Editing a minibinder against a cytoplasmic protein

The target is a cytoplasmic protein, or possibly one domain of it: MDYNYSDELKTRLRRIEGQVRGVLRLMDEGQSCKDVVSQLSAVRNASDKAIAQIVAENLQRCILEEQEAGGDTDKFVKEAIQLLVKSR

The starting minibinder has 65 residues: SREERRRQLLGAVDTVFGYPDQMDTNIDIAEATGDTDIIDAANDTNDALYDSIIQTLEDAYAAGQ

In silico complex, binder last:
Amino acid sequence: MDYNYSDELKTRLRRIEGQVRGVLRLMDEGQSCKDVVSQLSAVRNASDKAIAQIVAENLQRCILEEQEAGGDTDKFVKEAIQLLVKSR
Amino acid sequence: SREERRRQLLGAVDTVFGYPDQMDTNIDIAEATGDTDIIDAANDTNDALYDSIIQTLEDAYAAGQ
Repeated sequence: MDYNYSDELKTRLRRIEGQVRGVLRLMDEGQSCKDVVSQLSAVRNASDKAIAQIVAENLQRCILEEQEAGGDTDKFVKEAIQLLVKSR
Repeated sequence: SREERRRQLLGAVDTVFGYPDQMDTNIDIAEATGDTDIIDAANDTNDALYDSIIQTLEDAYAAGQ
């Protein structure tokens, strides 16, 4: 089965791309270590949001498709939890 | 029942979908201030919201055991 990722997810990734360029700009401007780290921390948080969205979209798809095919949805929930925990 | 379990799990997923929007709001407000301390606090809040996503799914899983 081919995975289908939403345009919203791709837009989130493009925004993260811009945020990383912003961190580089702060570095080039010689901004403080604190300012750079705070903005890079925002990039990490944006990545966490993207991960949560990816996992939630995939879990929703699996639940809906497994109802039609008759499967073990608890397995998919457990896998989603593992992905989120691993990504921390 | 299977239908009740499915409804419960989809409800948990709906709850999870709400957290990324809240995380976006938190950081948008903080970034508008330009204050690093406020940005750091928003990042800490969002770390806690990520933990809440995990807890939401853990609670839903446990309910079906």

All structures and outcomes here are computed rather than measured, with each effect judged by comparing predicted interfaces.

1. What does Phe17Leu, in the binder's first helix, do to the starting design? Result: Predicted binding is about the same, so the start remains the parent sequence. The phenylalanine ring lies across target residues Gln53, Ala56, Glu57 and Gln60, of which leucine reaches only Ala56. Other contacts shift, including a new hydrogen bond from binder Asp14 to target Gln60, and may offset the smaller footprint.

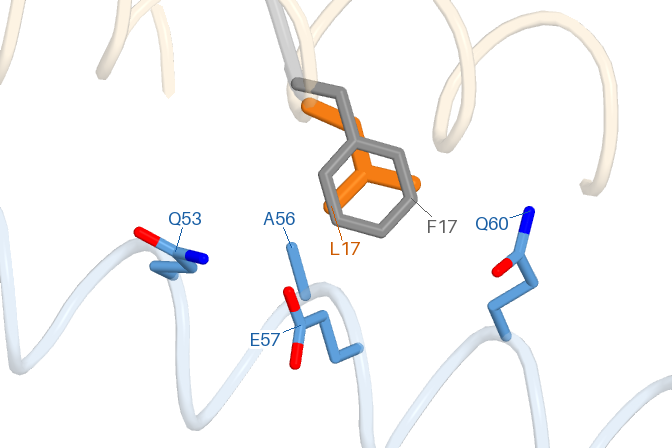
Phe17Leu beside target Gln53, Ala56, Glu57 and Gln60, with the old side chain gray, the new one orange and target residues blue. Only one of the repeated predictions is pictured each time, with dashes for its possible hydrogen bonds; the description keeps to bonds found in a majority of the models.

2. How does Leu57Asn fare in the binder's second helix? Result: It scores far below the parent sequence and is dropped. Leucine rests against target Ile81, part of a hydrophobic stretch. The variant cannot be placed on the target with confidence, so its contacts are unknown, but burying a polar amide on that surface would probably be costly.

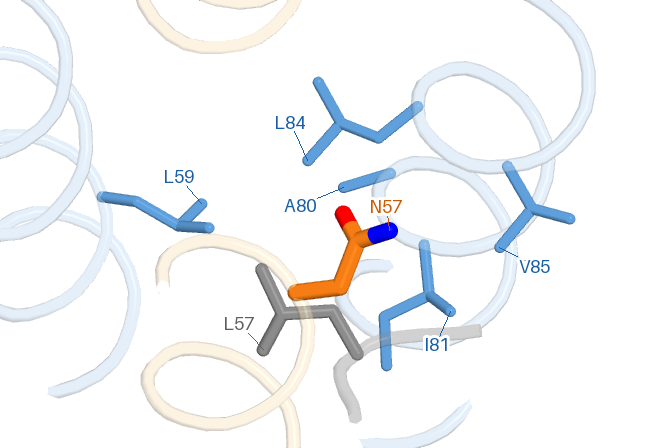
Leu57Asn with target Leu59, Ile81, Leu84 and Val85.

3. What happens with Phe17Lys, which puts a positive charge on the first helix? Result: The edit is predicted to be harmless, but is not kept. A hydrogen bond to target Gln60 replaces the ring's broad contact. Since leucine and lysine both serve about as well, this position does not seem to need an aromatic side chain.

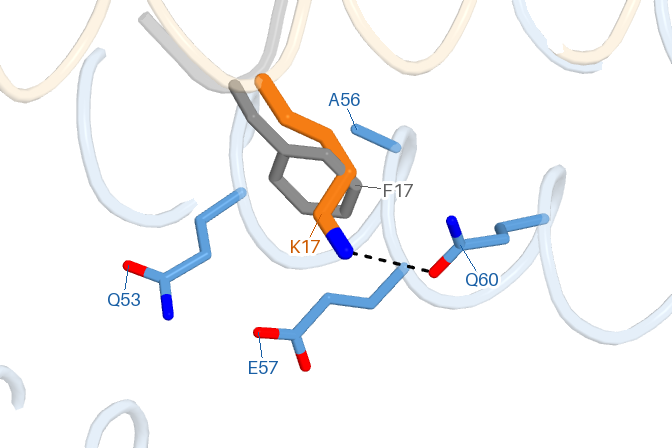
Phe17Lys with target Gln53, Ala56, Glu57 and Gln60.

4. Does Met23Tyr, further along the first helix, make a difference? Result: It scores level with the parent sequence, and methionine stays. Methionine touches target Lys49. Tyrosine keeps that contact, adds target Asn45 and Ala46, and hydrogen bonds to the target backbone at Ala42 and Ala46. The contacts do not explain why these additions bring no gain.

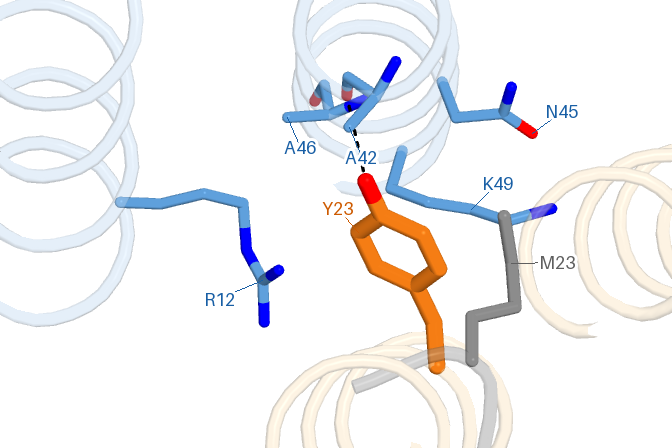
Met23Tyr among target Ala42, Asn45, Ala46 and Lys49.

5. What about Tyr61Thr, near the end of the second helix? Result: Predicted binding is weaker, and the edit is discarded. Tyrosine spans target Asp74, Val77 and Lys78, while the short threonine meets only Lys78. The ring's reach, including its cover of the hydrophobic valine, probably helps secure this end of the binder.

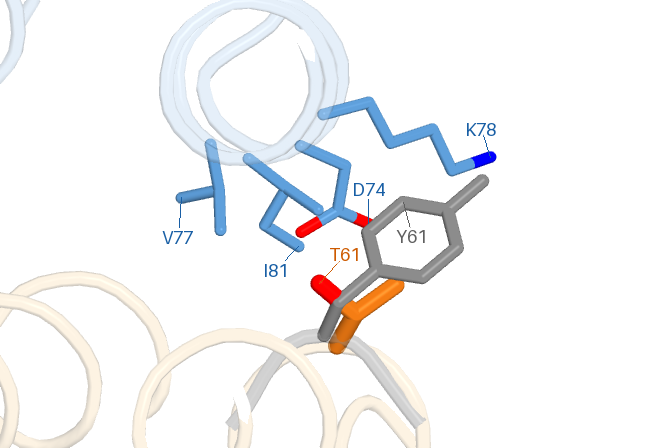
Tyr61Thr facing target Asp74, Val77, Lys78 and Ile81.

6. How does the second helix take the charge reversal Glu58Lys? Result: Predicted binding is essentially unchanged, so the parent sequence stands. Both side chains lean on target Ile81. The contact likely uses the hydrocarbon stem they share, leaving the charge at the tip with little to do.

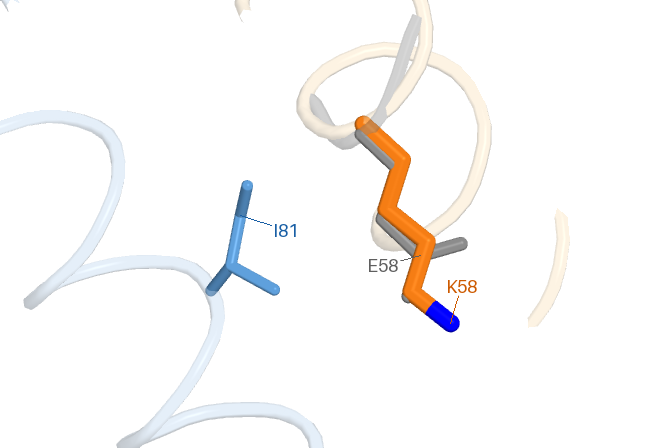
Glu58Lys next to target Ile81.

7. What comes of Ile54Trp, also in the second helix? Result: It is predicted to diminish binding greatly and is rejected. Isoleucine nestles against target Leu84, Val85 and Arg88, whereas the tryptophan variant has no reliable bound arrangement. Both residues are hydrophobic, so the likely trouble is a ring system too large for the space.

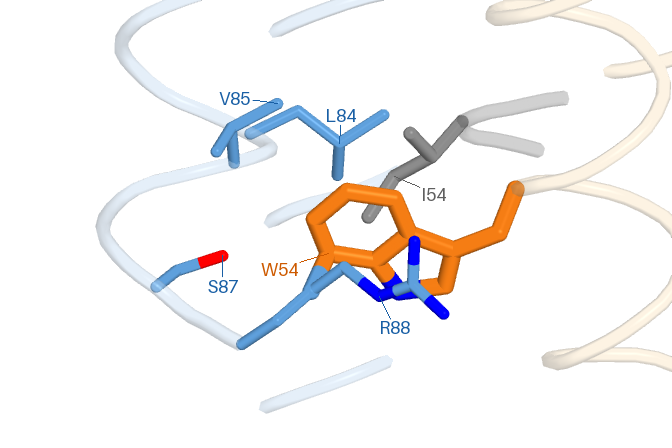
Ile54Trp with target Leu84, Val85, Ser87 and Arg88.

8. Does Leu9Tyr, early in the first helix, change the prediction? Result: It scores about the same as the parent sequence and is not adopted. Tyrosine retains leucine's contacts with target Thr73 and Val77 and adds a hydrogen bond to Asp74, while binder Arg6 meets target Ile63. There appears to be room for a ring here, but little reward.

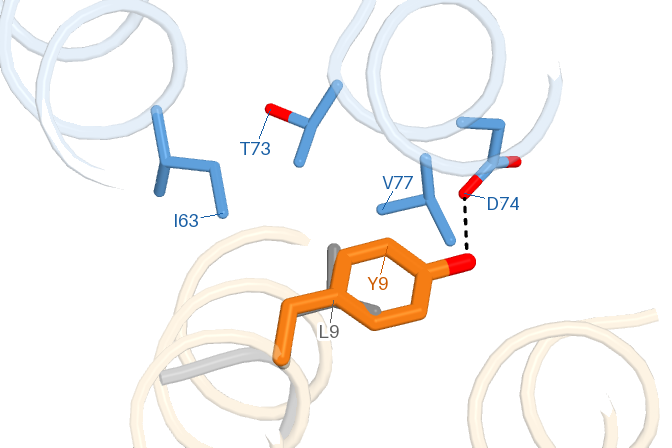
Leu9Tyr near target Ile63, Thr73, Asp74 and Val77.

9. What do Ile27Leu and Asn43Leu, one on each helix, do together? Result: The pair is predicted to boost binding, and both edits enter the parent sequence. Binder Ile27 only grazes target Lys49, and Leu27 brushes Ala42 and Asn45 as well. Binder Leu43 keeps asparagine's contacts with target Ser41 and Asn45 and adds Ala42. A better nonpolar fit around that small alanine is plausible, though this variant cannot separate the two edits.

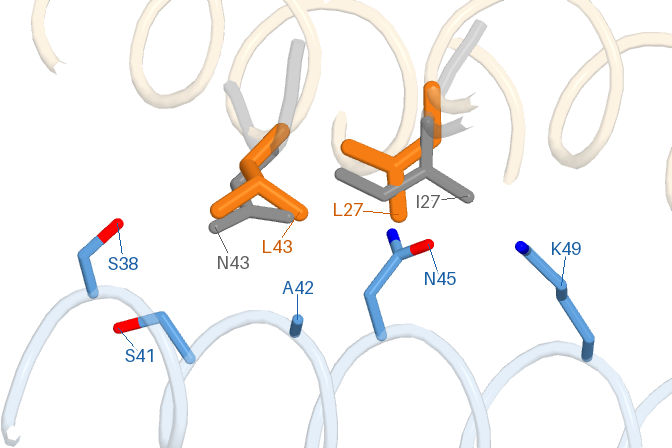
Ile27Leu and Asn43Leu around target Ser41, Ala42, Asn45 and Lys49.

10. What follows when Leu10Ile in the first helix accompanies Glu58Lys in the second? Result: The combination is predicted to be harmful, and neither edit is kept. Binder Leu10 touches target Ile63 and Leu64, but isoleucine loses Leu64. Binder Lys58 still meets target Ile81. Because Glu58Lys alone was neutral on the earlier parent sequence, suspicion falls on isoleucine, which branches closer to the backbone.

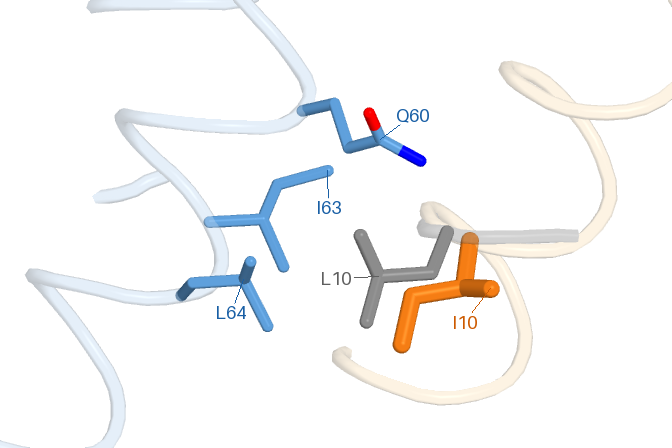
Leu10Ile opposite target Gln60, Ile63 and Leu64.

11. What is the effect of Gly34Thr, in the loop between the binder's helices? Result: It scores above the parent sequence and is carried forward. Neither residue makes lasting contact with the target. Elsewhere, binder Leu27 settles against target Arg12 and Asn45, while binder Asp21 loses its salt bridge to that arginine. Threonine is less flexible than glycine and may steady the loop, but the contacts offer no direct explanation.

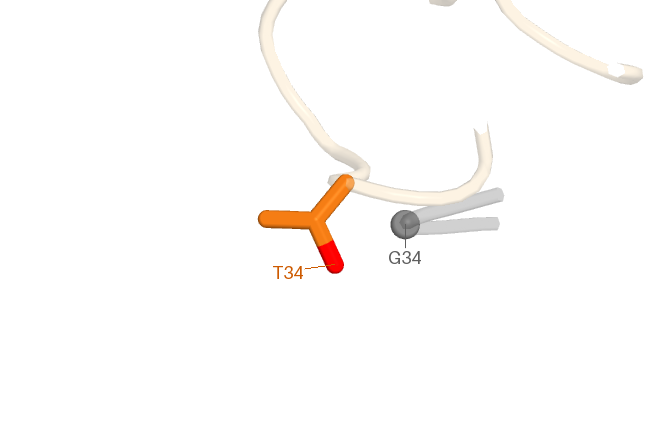
Gly34Thr with the old binder laid onto the new pose and no target residue close enough to draw.

12. What if Leu43Asn restores the original residue in the second helix? Result: Predicted binding hardly moves, and leucine stays. Asparagine touches the same target residues, Ser41, Ala42 and Asn45, and hydrogen bonds to the backbone of Ser38. This hints that Ile27Leu mattered more in variant 9, although the loop has changed since then.

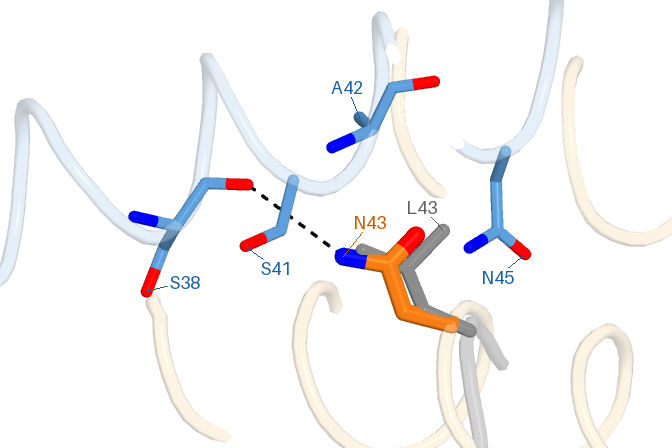
Leu43Asn with target Ser38, Ser41, Ala42 and Asn45.

13. How does Asp47Ser, a turn further along that helix, compare? Result: It is predicted to be harmless, though it is not retained. Aspartate forms a salt bridge with target Arg44 and a hydrogen bond with Asn45, but sits near the negative Asp48. Serine gives up all of these, and its backbone hydrogen bonds to target Arg88. Lost attraction and relieved repulsion may roughly cancel.

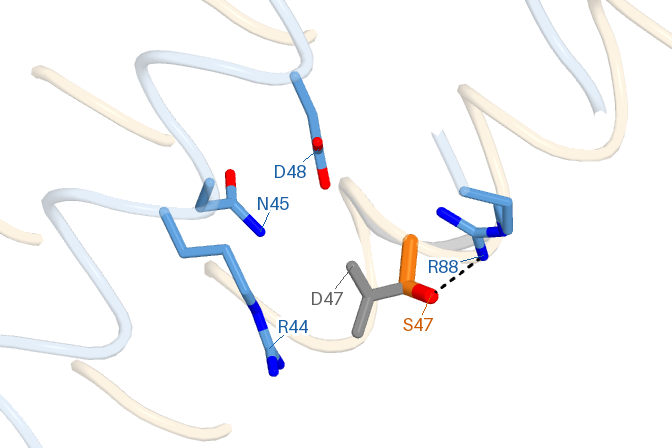
Asp47Ser amid target Arg44, Asn45, Asp48 and Arg88.

14. What does a small polar side chain do in Leu43Ser? Result: The variant scores on a par with the parent sequence and is set aside. Serine only skims target Ser41, Ala42 and Asn45, where leucine makes full contact. Binder Ile39 newly meets target Ser38, which may compensate, or position 43 may simply contribute little.

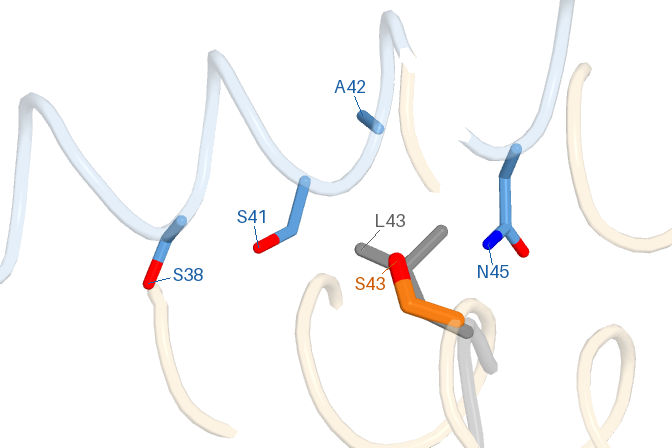
Leu43Ser beside target Ser38, Ser41, Ala42 and Asn45.

15. Does Arg6Leu, near the start of the first helix, matter? Result: Predicted binding is much the same, so arginine remains. Leucine still touches target Gln67 but cannot reproduce arginine's hydrogen bond to it. That bond seems to be worth little, as is common when water can satisfy both partners instead.

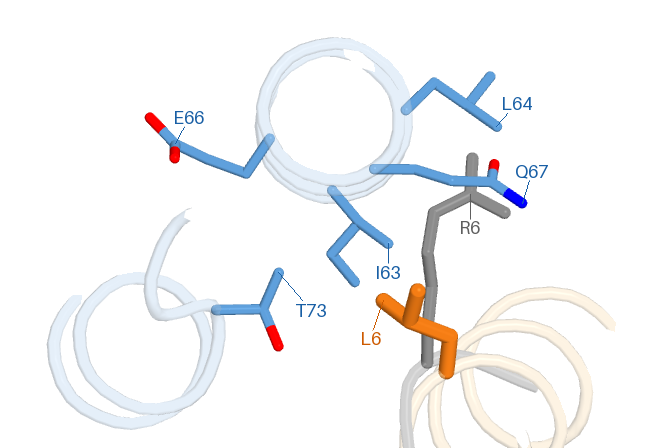
Arg6Leu near target Ile63, Glu66 and Gln67.

16. How do Pro20Asn and Met23Asp fare as a pair in the first helix? Result: Predicted binding is far weaker, and both are dropped. In the parent sequence, binder Pro20 lightly touches target Lys49, Ala52 and Gln53, and binder Met23 lies against the same lysine. The variant's placement is too uncertain to read contacts from. Losing nonpolar surface may be the cause, but neither edit can be blamed alone.

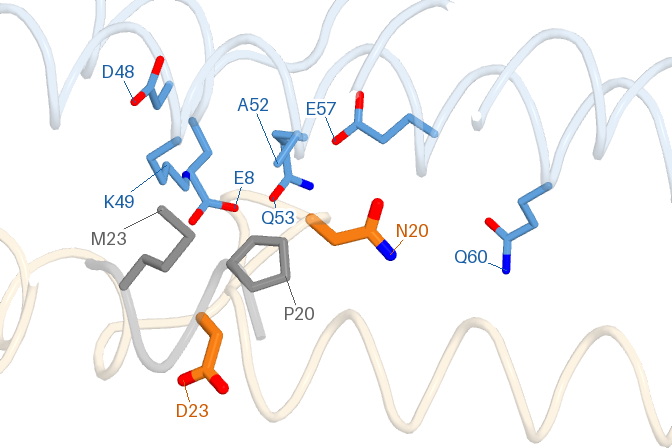
Pro20Asn and Met23Asp laid onto the earlier design's pose, with target Asp48, Lys49, Ala52 and Gln53.

17. What does Leu27Asn do in the first helix? Result: It scores far below the parent sequence and is not kept. Leucine by now fits against target Arg12, Asn45, Ala46 and Lys49, while asparagine makes only glancing contact with Asn45 and Lys49. The salt bridge from binder Asp28 to target Arg15 also disappears. Leucine and asparagine are similar in size, which suggests that the alanine and the long arginine and lysine stems favor a nonpolar partner.

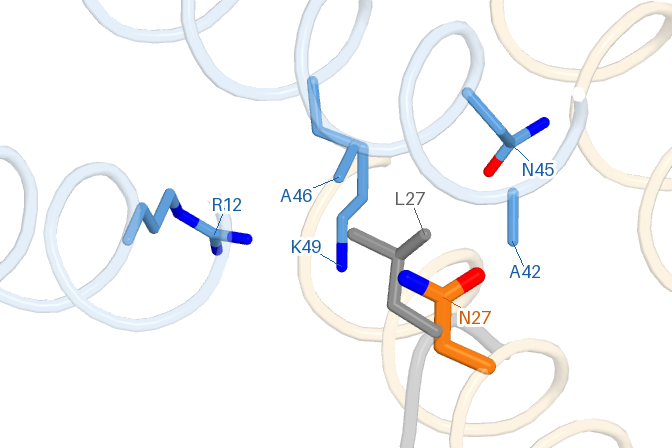
Leu27Asn among target Arg12, Asn45, Ala46 and Lys49.

18. What about Leu9Phe in the first helix with Leu43Val in the second? Result: Together they are predicted to be harmless, and the parent sequence is left as it is. Phenylalanine keeps target Thr73 and Val77 and adds Asp74. Valine still covers target Ser41, Ala42 and Asn45, though without the backbone hydrogen bond to Asn45. This agrees with the tolerance both positions showed earlier.

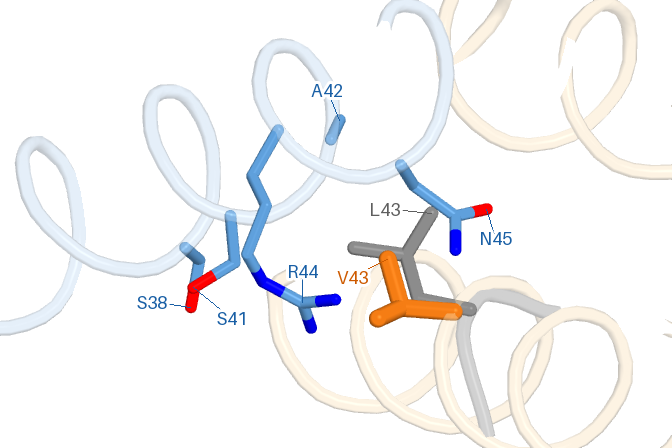
Leu43Val with target Ser41, Ala42, Arg44 and Asn45.

19. How does Pro20Ile fare in the first helix? Result: Predicted binding is stronger, and the edit is kept. Isoleucine sits firmly against target Lys49, Ala52 and Gln53, which proline only brushes, and binder Asp28 gains a salt bridge to target Arg12. The larger hydrophobic side chain probably fills a gap. Replacing proline may also help the helix, though that did not rescue variant 16.

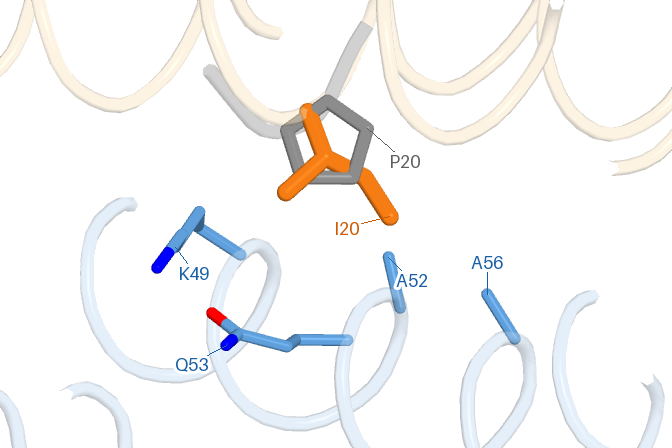
Pro20Ile facing target Lys49, Ala52, Gln53 and Ala56.

The best design overall is variant 19, which carries Pro20Ile, Ile27Leu, Gly34Thr and Asn43Leu and scores far above the start, with a confidently predicted interface: SREERRRQLLGAVDTVFGYIDQMDTNLDIAEATTDTDIIDAALDTNDALYDSIIQTLEDAYAAGQ

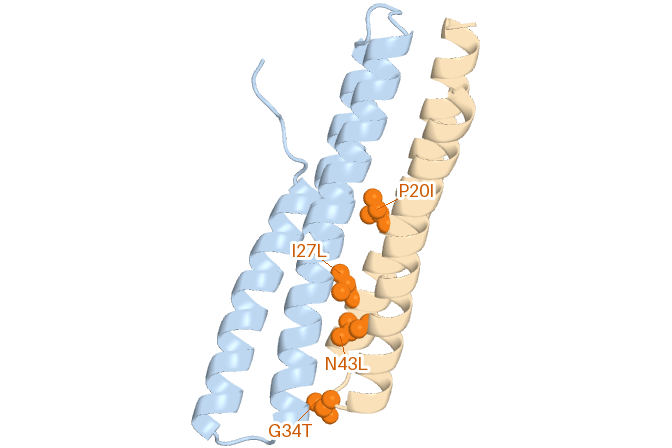
The final complex, with the target pale blue, the binder pale orange and side chains that differ from the start as orange spheres.

For this target, the predictions favor well-fitted hydrophobic side chains along both binder helices. On the first, Ile20 covers target Lys49, Ala52 and Gln53, and Leu27 lies among target Arg12, Asn45, Ala46 and Lys49. Binder Leu10 probably matters too, against target Ile63 and Leu64. On the second helix, medium-sized aliphatic residues at 54 and 57 suit the target's Ile81, Leu84 and Val85, and tyrosine at 61 is preferred to threonine over target Val77. In the binder's loop, threonine is favored over glycine at 34.

The modelled interface also pairs binder Asp24, Asp28 and Glu31 with the target's basic patch around Arg12, although no variant tests those positions. Binder positions 6, 9, 17, 43, 47 and 58 appear tolerant, as does 23 toward tyrosine, and extra hydrogen bonds alone bring no predicted gain. The predictions argue against asparagine at 27 or 57, a very bulky ring at 54, a short side chain at 61, and making 20 and 23 polar together.